Student: The target is a DUF4348 domain-containing protein from Dysgonomonas.
Its sequence: MKTEGISKKKGEDFDSFYSKFMSDAKFQKSRVTFPLKCDISEPGRNLKIIEANDWIPMKVPISQVDRSIYKVKITKTSTVVTHRIYIENSDTDILLKYKLIKGKWYLIYYKSIFL
The starting antibody, VH then VL: VH: DVQLQESGPSLVKPSQTLSLTCSVTGDPRKRPLWSWIRKFPGNRLEYMGYVRVLGQALYNPSLKSRISITRDTSKNQYYLDLNSVTTEDTATYYCANGPDVYWGQGTLVTVSA VL: DIVLTQSPATLSVTPGNSVSLSCRASQSVDNYLHWYQQKSHESPRLLIKFASTLLSGIPSRFSGSGSGTDFTLSINSVETEDFGMYFCQQINYNPVTFGGGTKLEIK

Predicted structure:
Amino acid sequence: MKTEGISKKKGEDFDSFYSKFMSDAKFQKSRVTFPLKCDISEPGRNLKIIEANDWIPMKVPISQVDRSIYKVKITKTSTVVTHRIYIENSDTDILLKYKLIKGKWYLIYYKSIFL
Amino acid sequence: DVQLQESGPSLVKPSQTLSLTCSVTGDPRKRPLWSWIRKFPGNRLEYMGYVRVLGQALYNPSLKSRISITRDTSKNQYYLDLNSVTTEDTATYYCANGPDVYWGQGTLVTVSA
Amino acid sequence: DIVLTQSPATLSVTPGNSVSLSCRASQSVDNYLHWYQQKSHESPRLLIKFASTLLSGIPSRFSGSGSGTDFTLSINSVETEDFGMYFCQQINYNPVTFGGGTKLEIK
């Protein structure tokens, strides 16, 4: 039996999800697990939980982050995608964690440290 | 070393839009957050807001209907637009980065008929 | 909005003496309180972040203390270059707010 015959896991394709997630603010909000666990430390915004009414839409896809300033690390498994944006030797650290839940992708964790 | 320089008009008429540019030079590696702060006559400082790397902005609620803070990373420039100004918007405007570690020298904007 | 009340508004001191500047918040800001110095014709300079953490390059004669609602900036043995305006800033709540400032001047 050849390994080519093993079917892929069923579920929404992450890249297709992510394209819509970043282009449609209502869709984005519908794919966040509220109350969202977070670690946010920014001027005027220090949170461990984001409620749906406090959600501020993300507008810049990871592919458009300025890599002359930021390091970008993406890790992918069949059920978890992690986007990390950081500056070496700096307190700046952003982490977004996505999980495939019952065939659909959701944002389940958001870290944003700007100290 | 990081240098921030505000530029734009020094005089704006009431009801117009105040538009300022912040130009950034030097090592950009410590600039995740771009903010605008203004200092009124009498030394009162007001934090106007900032924009994050993923494009989200957080604004002072008192300015929310009038303010836009944006960036053009290809030009290393950051912008403030403040709509419908009045004489009460007369102030020295500073851009800041990092958060608020590196400040520009400030630019005085007078709102007068 | 969180109101930060700085006192005194003006503080006159002979160089070599020590001073304390007060910042009182209208509600708790935990330790999310910064101190800035602004000399004449200069931009503000961050001195202390998170109530007590001295920034690199700032002389050790500066120190900060307090949490919650009551904060103090202390300058041990004031030097002539220390004269100017001092502002506290809270970053715990939006909008970020500043105190009205304390002017430190030569006696």
Structures and outcomes alike are computed here, not measured: each change is judged from a modelled complex and how favorable its interface looks.

Student: Counting residues straight along each chain, the first change is V53L in VH. What does the valine do before it is replaced?

Tutor: VH V53 sits in CDR-H2 and packs against Y70 and I94 of the target, a greasy patch with an aromatic ring on one side. Leucine is also purely hydrophobic, but one carbon larger. The mutant is predicted to strengthen binding, so VH L53 is carried forward. The new side chain rests on the same two target residues, while VH P99 loses its packing on target F114. A likely reason for the gain is that the larger side chain fills the greasy patch more fully.

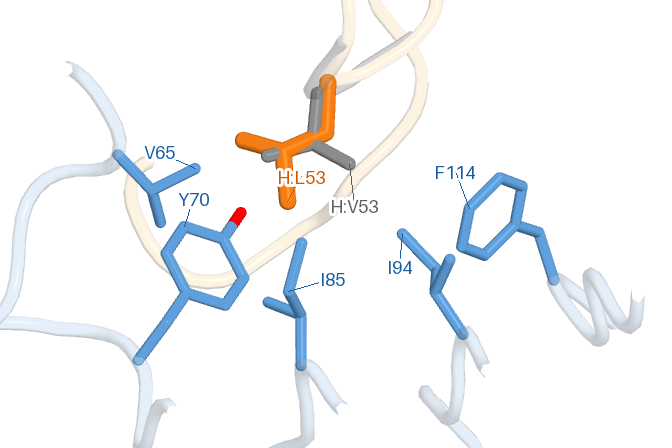
VH V53L, with the old side chain in gray, the new one in orange and target residues V65, Y70, I85, I94 and F114 in blue. Throughout, dashed lines are the polar contacts of just the one model drawn; the text counts only contacts that most of the models share.

Student: Next is VH L33I, in CDR-H1. These two side chains are the same size, aren't they?

Tutor: They are isomers, equally greasy, but isoleucine branches right next to the backbone. VH L33 packs on P43 and F114 of the target. With isoleucine there, the modelled interaction gets stronger, and the current lead now holds VH I33 and L53 together. The contacts don't really explain it: I33 keeps F114 but not P43, VH R52 gives up its packing on F114, and VH P32 picks up Y70. The safest inference is that the branched shape suits this spot better.

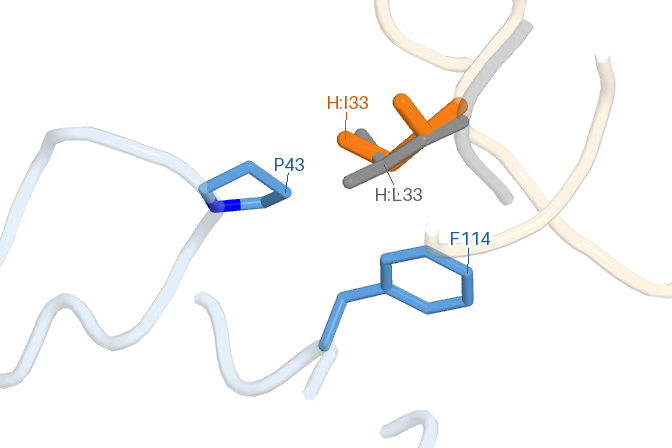
VH L33I beside target residues P43 and F114.

Student: What about VH L54F? Leucine 54 is right beside the position that changed first.

Tutor: It is, still in CDR-H2. Its side chain packs on target M58 and I85, and its backbone makes hydrogen bonds with the backbone of target K59 and V60. Phenylalanine stays hydrophobic but is bulkier, flat and aromatic.

Student: So does the extra size help?

Tutor: No, this mutant is predicted to weaken binding by a wide margin, and the lead keeps VH L54. Oddly, the contact list looks richer: F54 holds on to M58, I85 and both backbone bonds, and adds L96, while VH Q56 gains a hydrogen bond to the backbone of target I56. Contacts alone would not foretell this loss. Perhaps the ring is simply too large for the space, a strain that a list of contacts would not show.

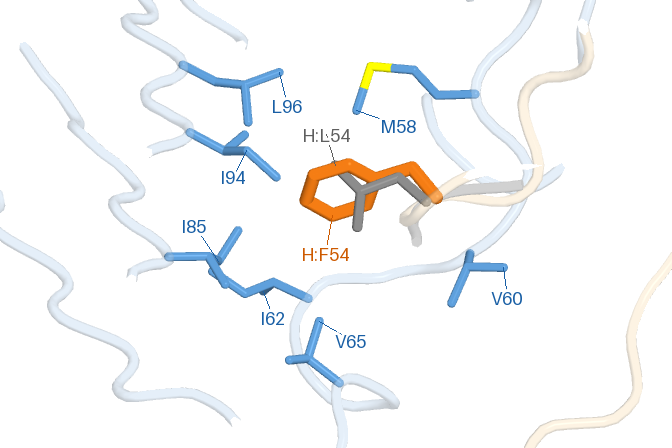
VH L54F among target residues M58, V60, I62, V65, I85, I94 and L96.

Student: Moving to the light chain, VL N94R swaps a small neutral side chain in CDR-L3 for a long, positively charged one. What is N94 doing?

Tutor: VL N94 lies against target G44, and the two backbones share a hydrogen bond. After the swap, the modelled interaction becomes much weaker, so asparagine stays. The backbone bond survives, but the packing on G44 is gone. Elsewhere, VH P32 loses Y70 and VH Y50 loses P43, though VH R52 gains a hydrogen bond to S112 and VH L58 packs on I56. One plausible reason is charge: G44's neighbor in the target sequence is R45, also positive, so another arginine may be unwelcome nearby.

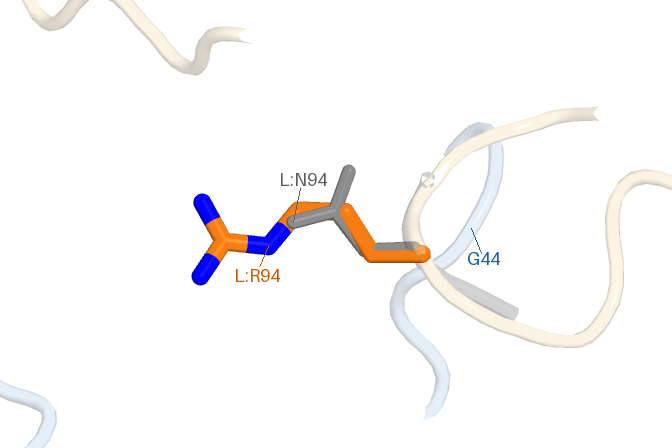
VL N94R next to target residue G44.

Student: The residue just before it changes too: VL Y93N. Does that tyrosine do much?

Tutor: Very little. VL Y93 only grazes target G44, so replacing a big aromatic with a small polar residue removes little that was in use. Predicted binding stays about where it was, and the lead is unchanged. N93 grazes the same glycine just as lightly, which fits the idea that this side chain is mostly a bystander.

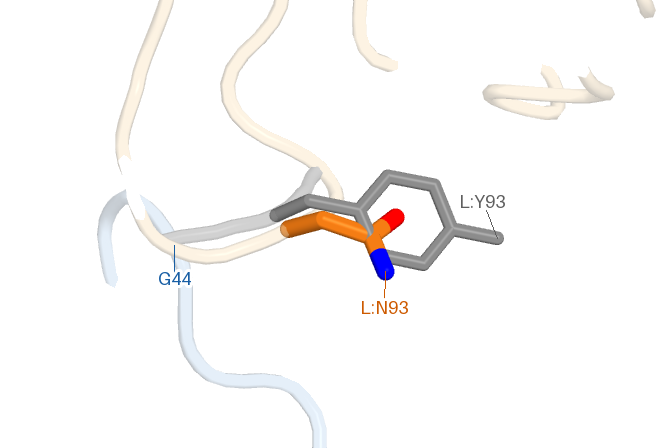
VL Y93N near target residue G44.

Student: Then VH L53V, which puts the original valine back, now with I33 beside it. What does L53 touch at this stage?

Tutor: In the current lead, VH L53 packs on target Y70, I85 and I94. Going back to valine is predicted to weaken binding severely, so leucine remains. V53 keeps only Y70. VH P32 also loses Y70 and VH L54 loses M58, while VH R52 gains F114. The direction agrees with the first mutant: here the shorter side chain probably leaves part of the greasy patch uncovered. The drop looks larger than the earlier gain, and the contacts don't settle why.

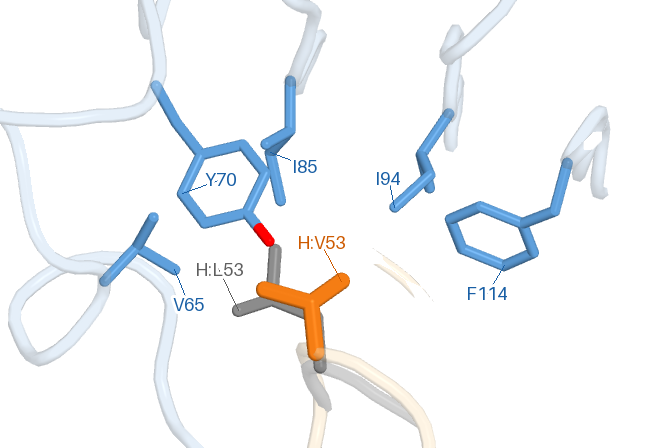
VH L53V with target residues V65, Y70, I85, I94 and F114.

Student: VL F50M trades one hydrophobic residue for another, in CDR-L2. Which part of the target does F50 reach?

Tutor: Just L115, near the end of the target chain. Methionine is greasy too, but flexible and without a ring. The result is essentially level, so the lead keeps VL F50. M50 has no lasting contact with the target in the model, yet nothing is lost overall. The inference is that the touch on L115 contributes little.

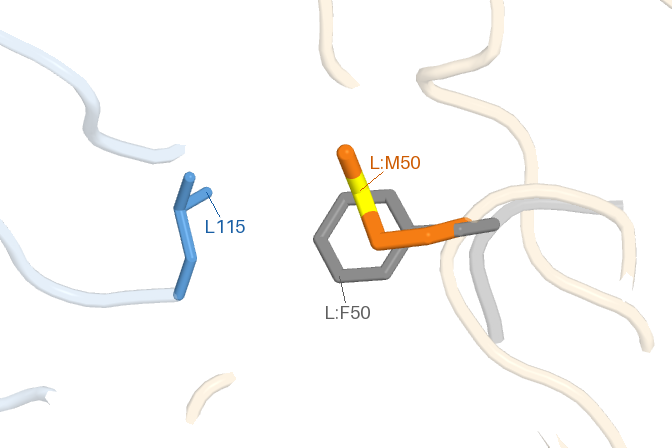
VL F50M by target residue L115.

Student: Now VH R29H, in CDR-H1. That gives up a full positive charge for a smaller ring that is often neutral. Does R29 have a partner?

Tutor: Not a firm one; in the current lead it only skims target Y70.

Student: So how does histidine do?

Tutor: About equally well, and the lead stays with arginine. H29 packs on target I69, and its backbone forms a hydrogen bond to Y70, so the contacts look better than the outcome does. The arginine's charge has no acidic partner listed here, which may be why losing it costs nothing.

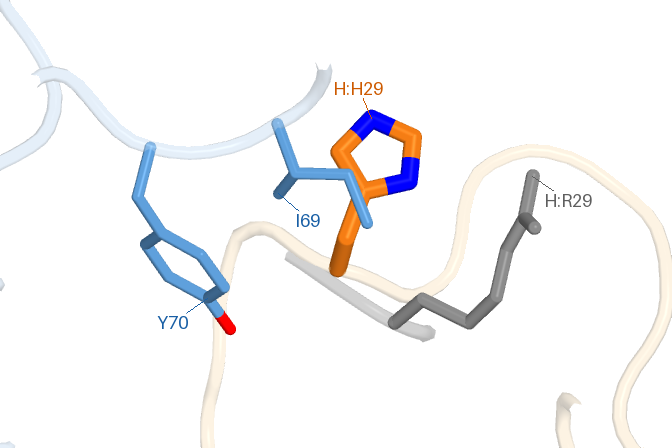
VH R29H with target residues I69 and Y70.

Student: VH R52K keeps the positive charge but changes its shape. What is R52 holding?

Tutor: It forms a salt bridge with target E42 from CDR-H2, and packs on both E42 and R45. There is a tension here, because R45 carries the same charge as R52 and sits close by. With lysine, the mutant is predicted to strengthen binding, and VH K52 joins the current lead. K52 keeps the salt bridge, still lies near R45 though no longer packed on it, and adds packing on F114 and hydrogen bonds to Y110 and S112. Probably the slimmer lysine keeps the useful charge while reaching more polar partners.

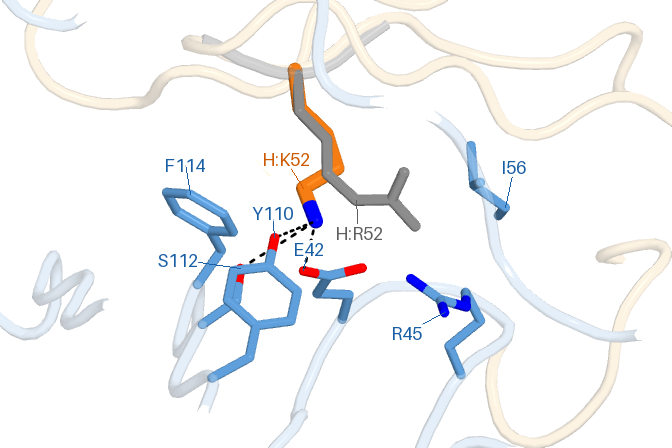
VH R52K with target residues E42, R45, I56, Y110, S112 and F114.

Student: In CDR-H3, VH P99I replaces a rigid ring with a branched, greasy chain. What does P99 contact?

Tutor: Target L115, by packing alone. Isoleucine leaves predicted binding much the same, so proline is retained. I99 packs on L115 and also on F114, but the added contact brings no visible benefit. Both residues are hydrophobic, and that may be all this edge of the interface asks for.

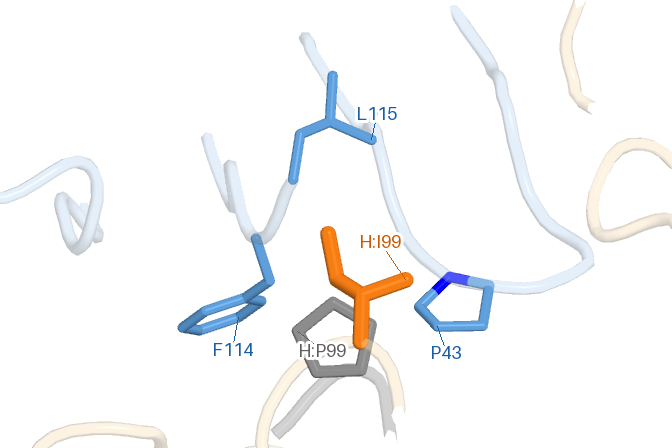
VH P99I near target residues P43, F114 and L115.

Student: VH L58W is a big jump in size, at the far end of CDR-H2. Where does L58 rest?

Tutor: Against target R45, whose long side chain can offer a greasy stem below its charge. Tryptophan could in principle stack on an arginine, so a gain is imaginable. Instead the modelled interaction gets weaker, and the lead keeps leucine. W58 leaves R45 and merely grazes I56, while VH Y50 loses its packing on P43. Most likely the large double ring doesn't fit where the leucine did.

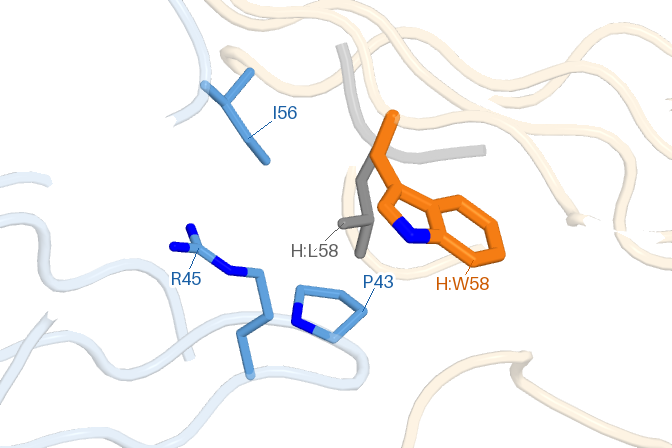
VH L58W with target residues P43, R45 and I56.

Student: VH K30R in CDR-H1 swaps one positive residue for another, like R52K in reverse. Is K30 also in a salt bridge?

Tutor: No. Its side chain packs on target I87, and its backbone forms a hydrogen bond to T92. Arginine makes no real difference to predicted binding, and lysine stays. R30 keeps the backbone bond but loses I87. Around it, VH P28 gains I69 and VL F50 gains L115, while VL Y32 loses N46. With the charge unchanged and no acidic partner listed, a flat result is reasonable.

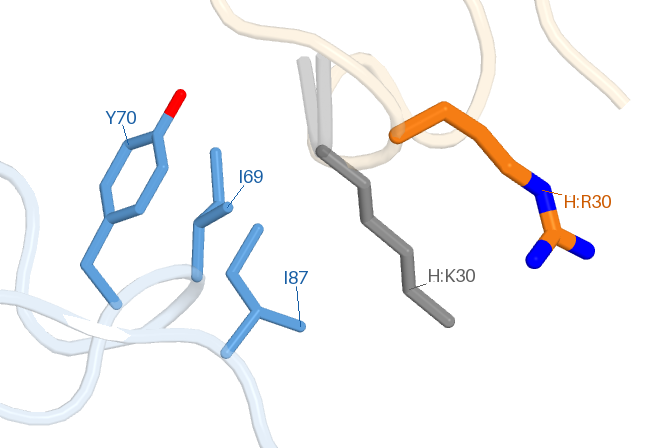
VH K30R with target residues I69, Y70 and I87.

Student: VL Y32N removes an aromatic ring from CDR-L1. What does that ring do?

Tutor: It packs on target N46, a polar residue. The smaller, polar asparagine comes out nearly even with the lead, which keeps tyrosine. N32 hardly meets N46, and two VH contacts go as well: the K30 backbone bond to T92 and the I33 packing on P43. Since the prediction holds steady anyway, the ring's contact with N46 is probably worth little.

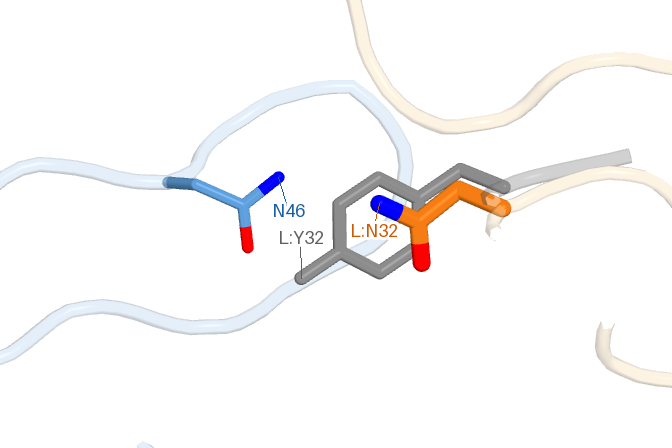
VL Y32N beside target residue N46.

Student: VH L54F comes up again, this time with K52 in the lead. Could the lysine make room for the ring?

Tutor: That is a fair question, since L54 still packs on target M58 and I85 and still pairs its backbone with K59 and V60. But once more the predicted binding falls sharply, and leucine stays. F54 again keeps those contacts and adds L96. VH Q56 gains the backbone of I56 and VH P99 gains P43, while VH K52 loses its hydrogen bond to S112. A ring too bulky for the site remains the simplest inference, now seen in two backgrounds.

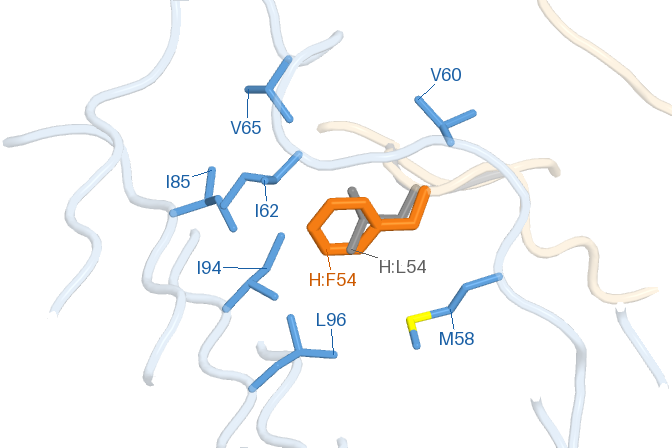
VH L54F, in the lead carrying K52, among target residues M58, V60, I62, V65, I85, I94 and L96.

Student: Back to VL Y32, which packs on target N46. If asparagine is tolerated there, what about an even larger ring, Y32W?

Tutor: Predicted binding barely moves, and the lead keeps tyrosine. W32 packs on both S41 and N46, and VL F50 picks up L115, but VH P32 loses Y70 and VH L53 loses I85. The extra aromatic surface meets mostly polar neighbors, which may be why it earns nothing.

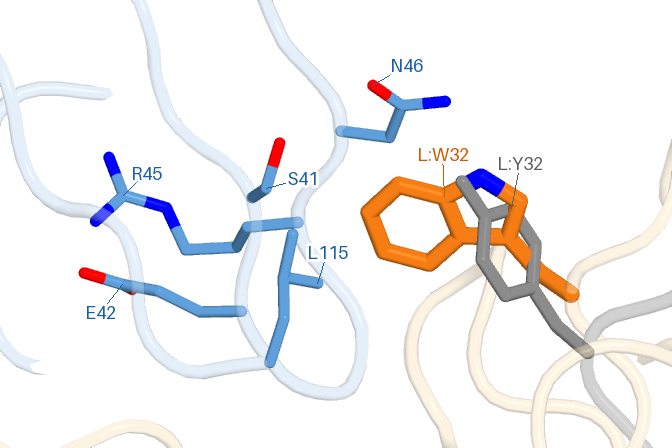
VL Y32W with target residues S41, E42, R45, N46 and L115.

Student: VL N92Q only lengthens the side chain by one carbon. What is N92 bonded to?

Tutor: Its side chain forms a hydrogen bond to target N46, from CDR-L3. Glutamine carries the same amide group. The outcome is a near tie, so asparagine stays. In the mutant it is the backbone of Q92, not its side chain, that bonds to N46, and VH I33 loses P43. A hydrogen bond to N46 persists in either case, which may be why little changes.

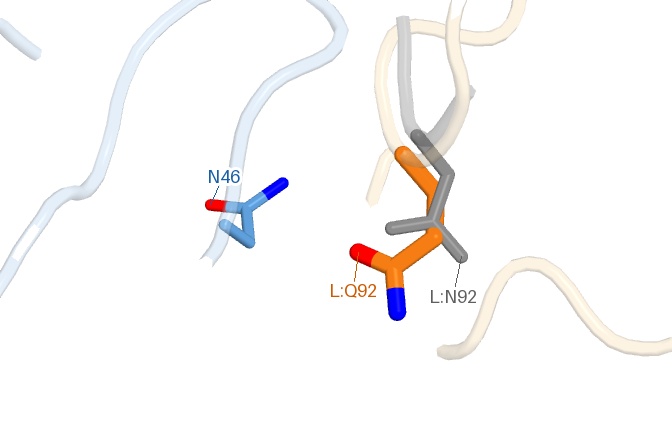
VL N92Q beside target residue N46.

Student: And VL Y32K, putting a positive charge where the ring packs on target N46?

Tutor: Again there is no clear shift, and the lead keeps Y32. K32 both packs on N46 and forms a hydrogen bond to it. VL N92 gains a backbone bond to N46, VH L54 gains V60 and VL F50 gains L115, while VH K30 loses its backbone bond to T92 and VH I33 loses P43. N46 is neutral, so a positive charge finds no ionic partner in it.

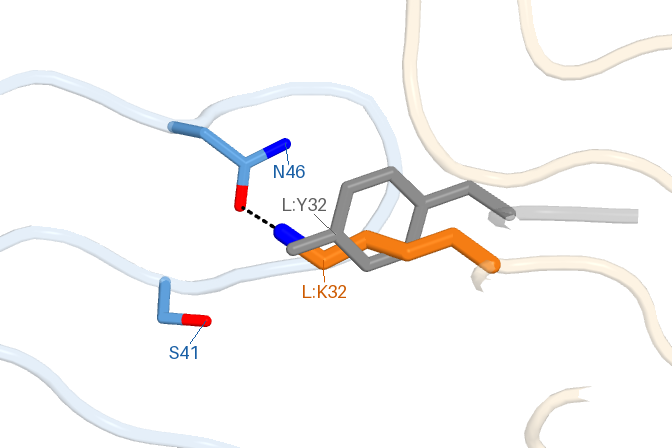
VL Y32K with target residues S41 and N46.

Student: So which design ends up best overall?

Tutor: The one with VH V53L/L33I/R52K and an unchanged VL. It is predicted to bind far more strongly than the starting antibody, though whether it binds at all is unknown.
The final sequence, VH then VL: VH: DVQLQESGPSLVKPSQTLSLTCSVTGDPRKRPIWSWIRKFPGNRLEYMGYVKLLGQALYNPSLKSRISITRDTSKNQYYLDLNSVTTEDTATYYCANGPDVYWGQGTLVTVSA VL: DIVLTQSPATLSVTPGNSVSLSCRASQSVDNYLHWYQQKSHESPRLLIKFASTLLSGIPSRFSGSGSGTDFTLSINSVETEDFGMYFCQQINYNPVTFGGGTKLEIK

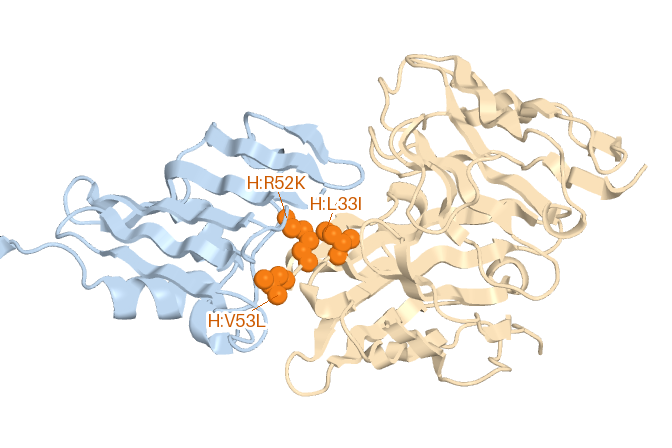
The whole final complex, with the target in pale blue, the binder in pale orange and the side chains that differ from the start as orange spheres.

Student: What does this target want from a binder, then?

Tutor: The predictions favor a heavy chain that covers a greasy surface and reaches one acidic residue. At VH 53, leucine is favored over valine in both comparisons, against target Y70, I85 and I94. At VH 54, keep leucine for M58 and I85; phenylalanine fails twice. VH 58 also prefers leucine to tryptophan, so extra bulk in CDR-H2 is a risk. VH 33 favors isoleucine over leucine, for reasons the contacts leave open.

Student: And the charged and polar positions?

Tutor: VH 52 wants a positive side chain for target E42, and lysine is preferred to arginine, perhaps because it also bonds to Y110 and S112. At VL 94, keep the small asparagine by G44 and avoid arginine. VH 29, 30 and 99, and VL 32, 50, 92 and 93, tolerate the changes tried, so they look like places to adjust other properties. VH Y50 and Q56 and VL I91 also make contacts in the final model, but they are never varied, so their importance remains untested. And a longer contact list is no guarantee: VH L54F gains contacts and still does badly.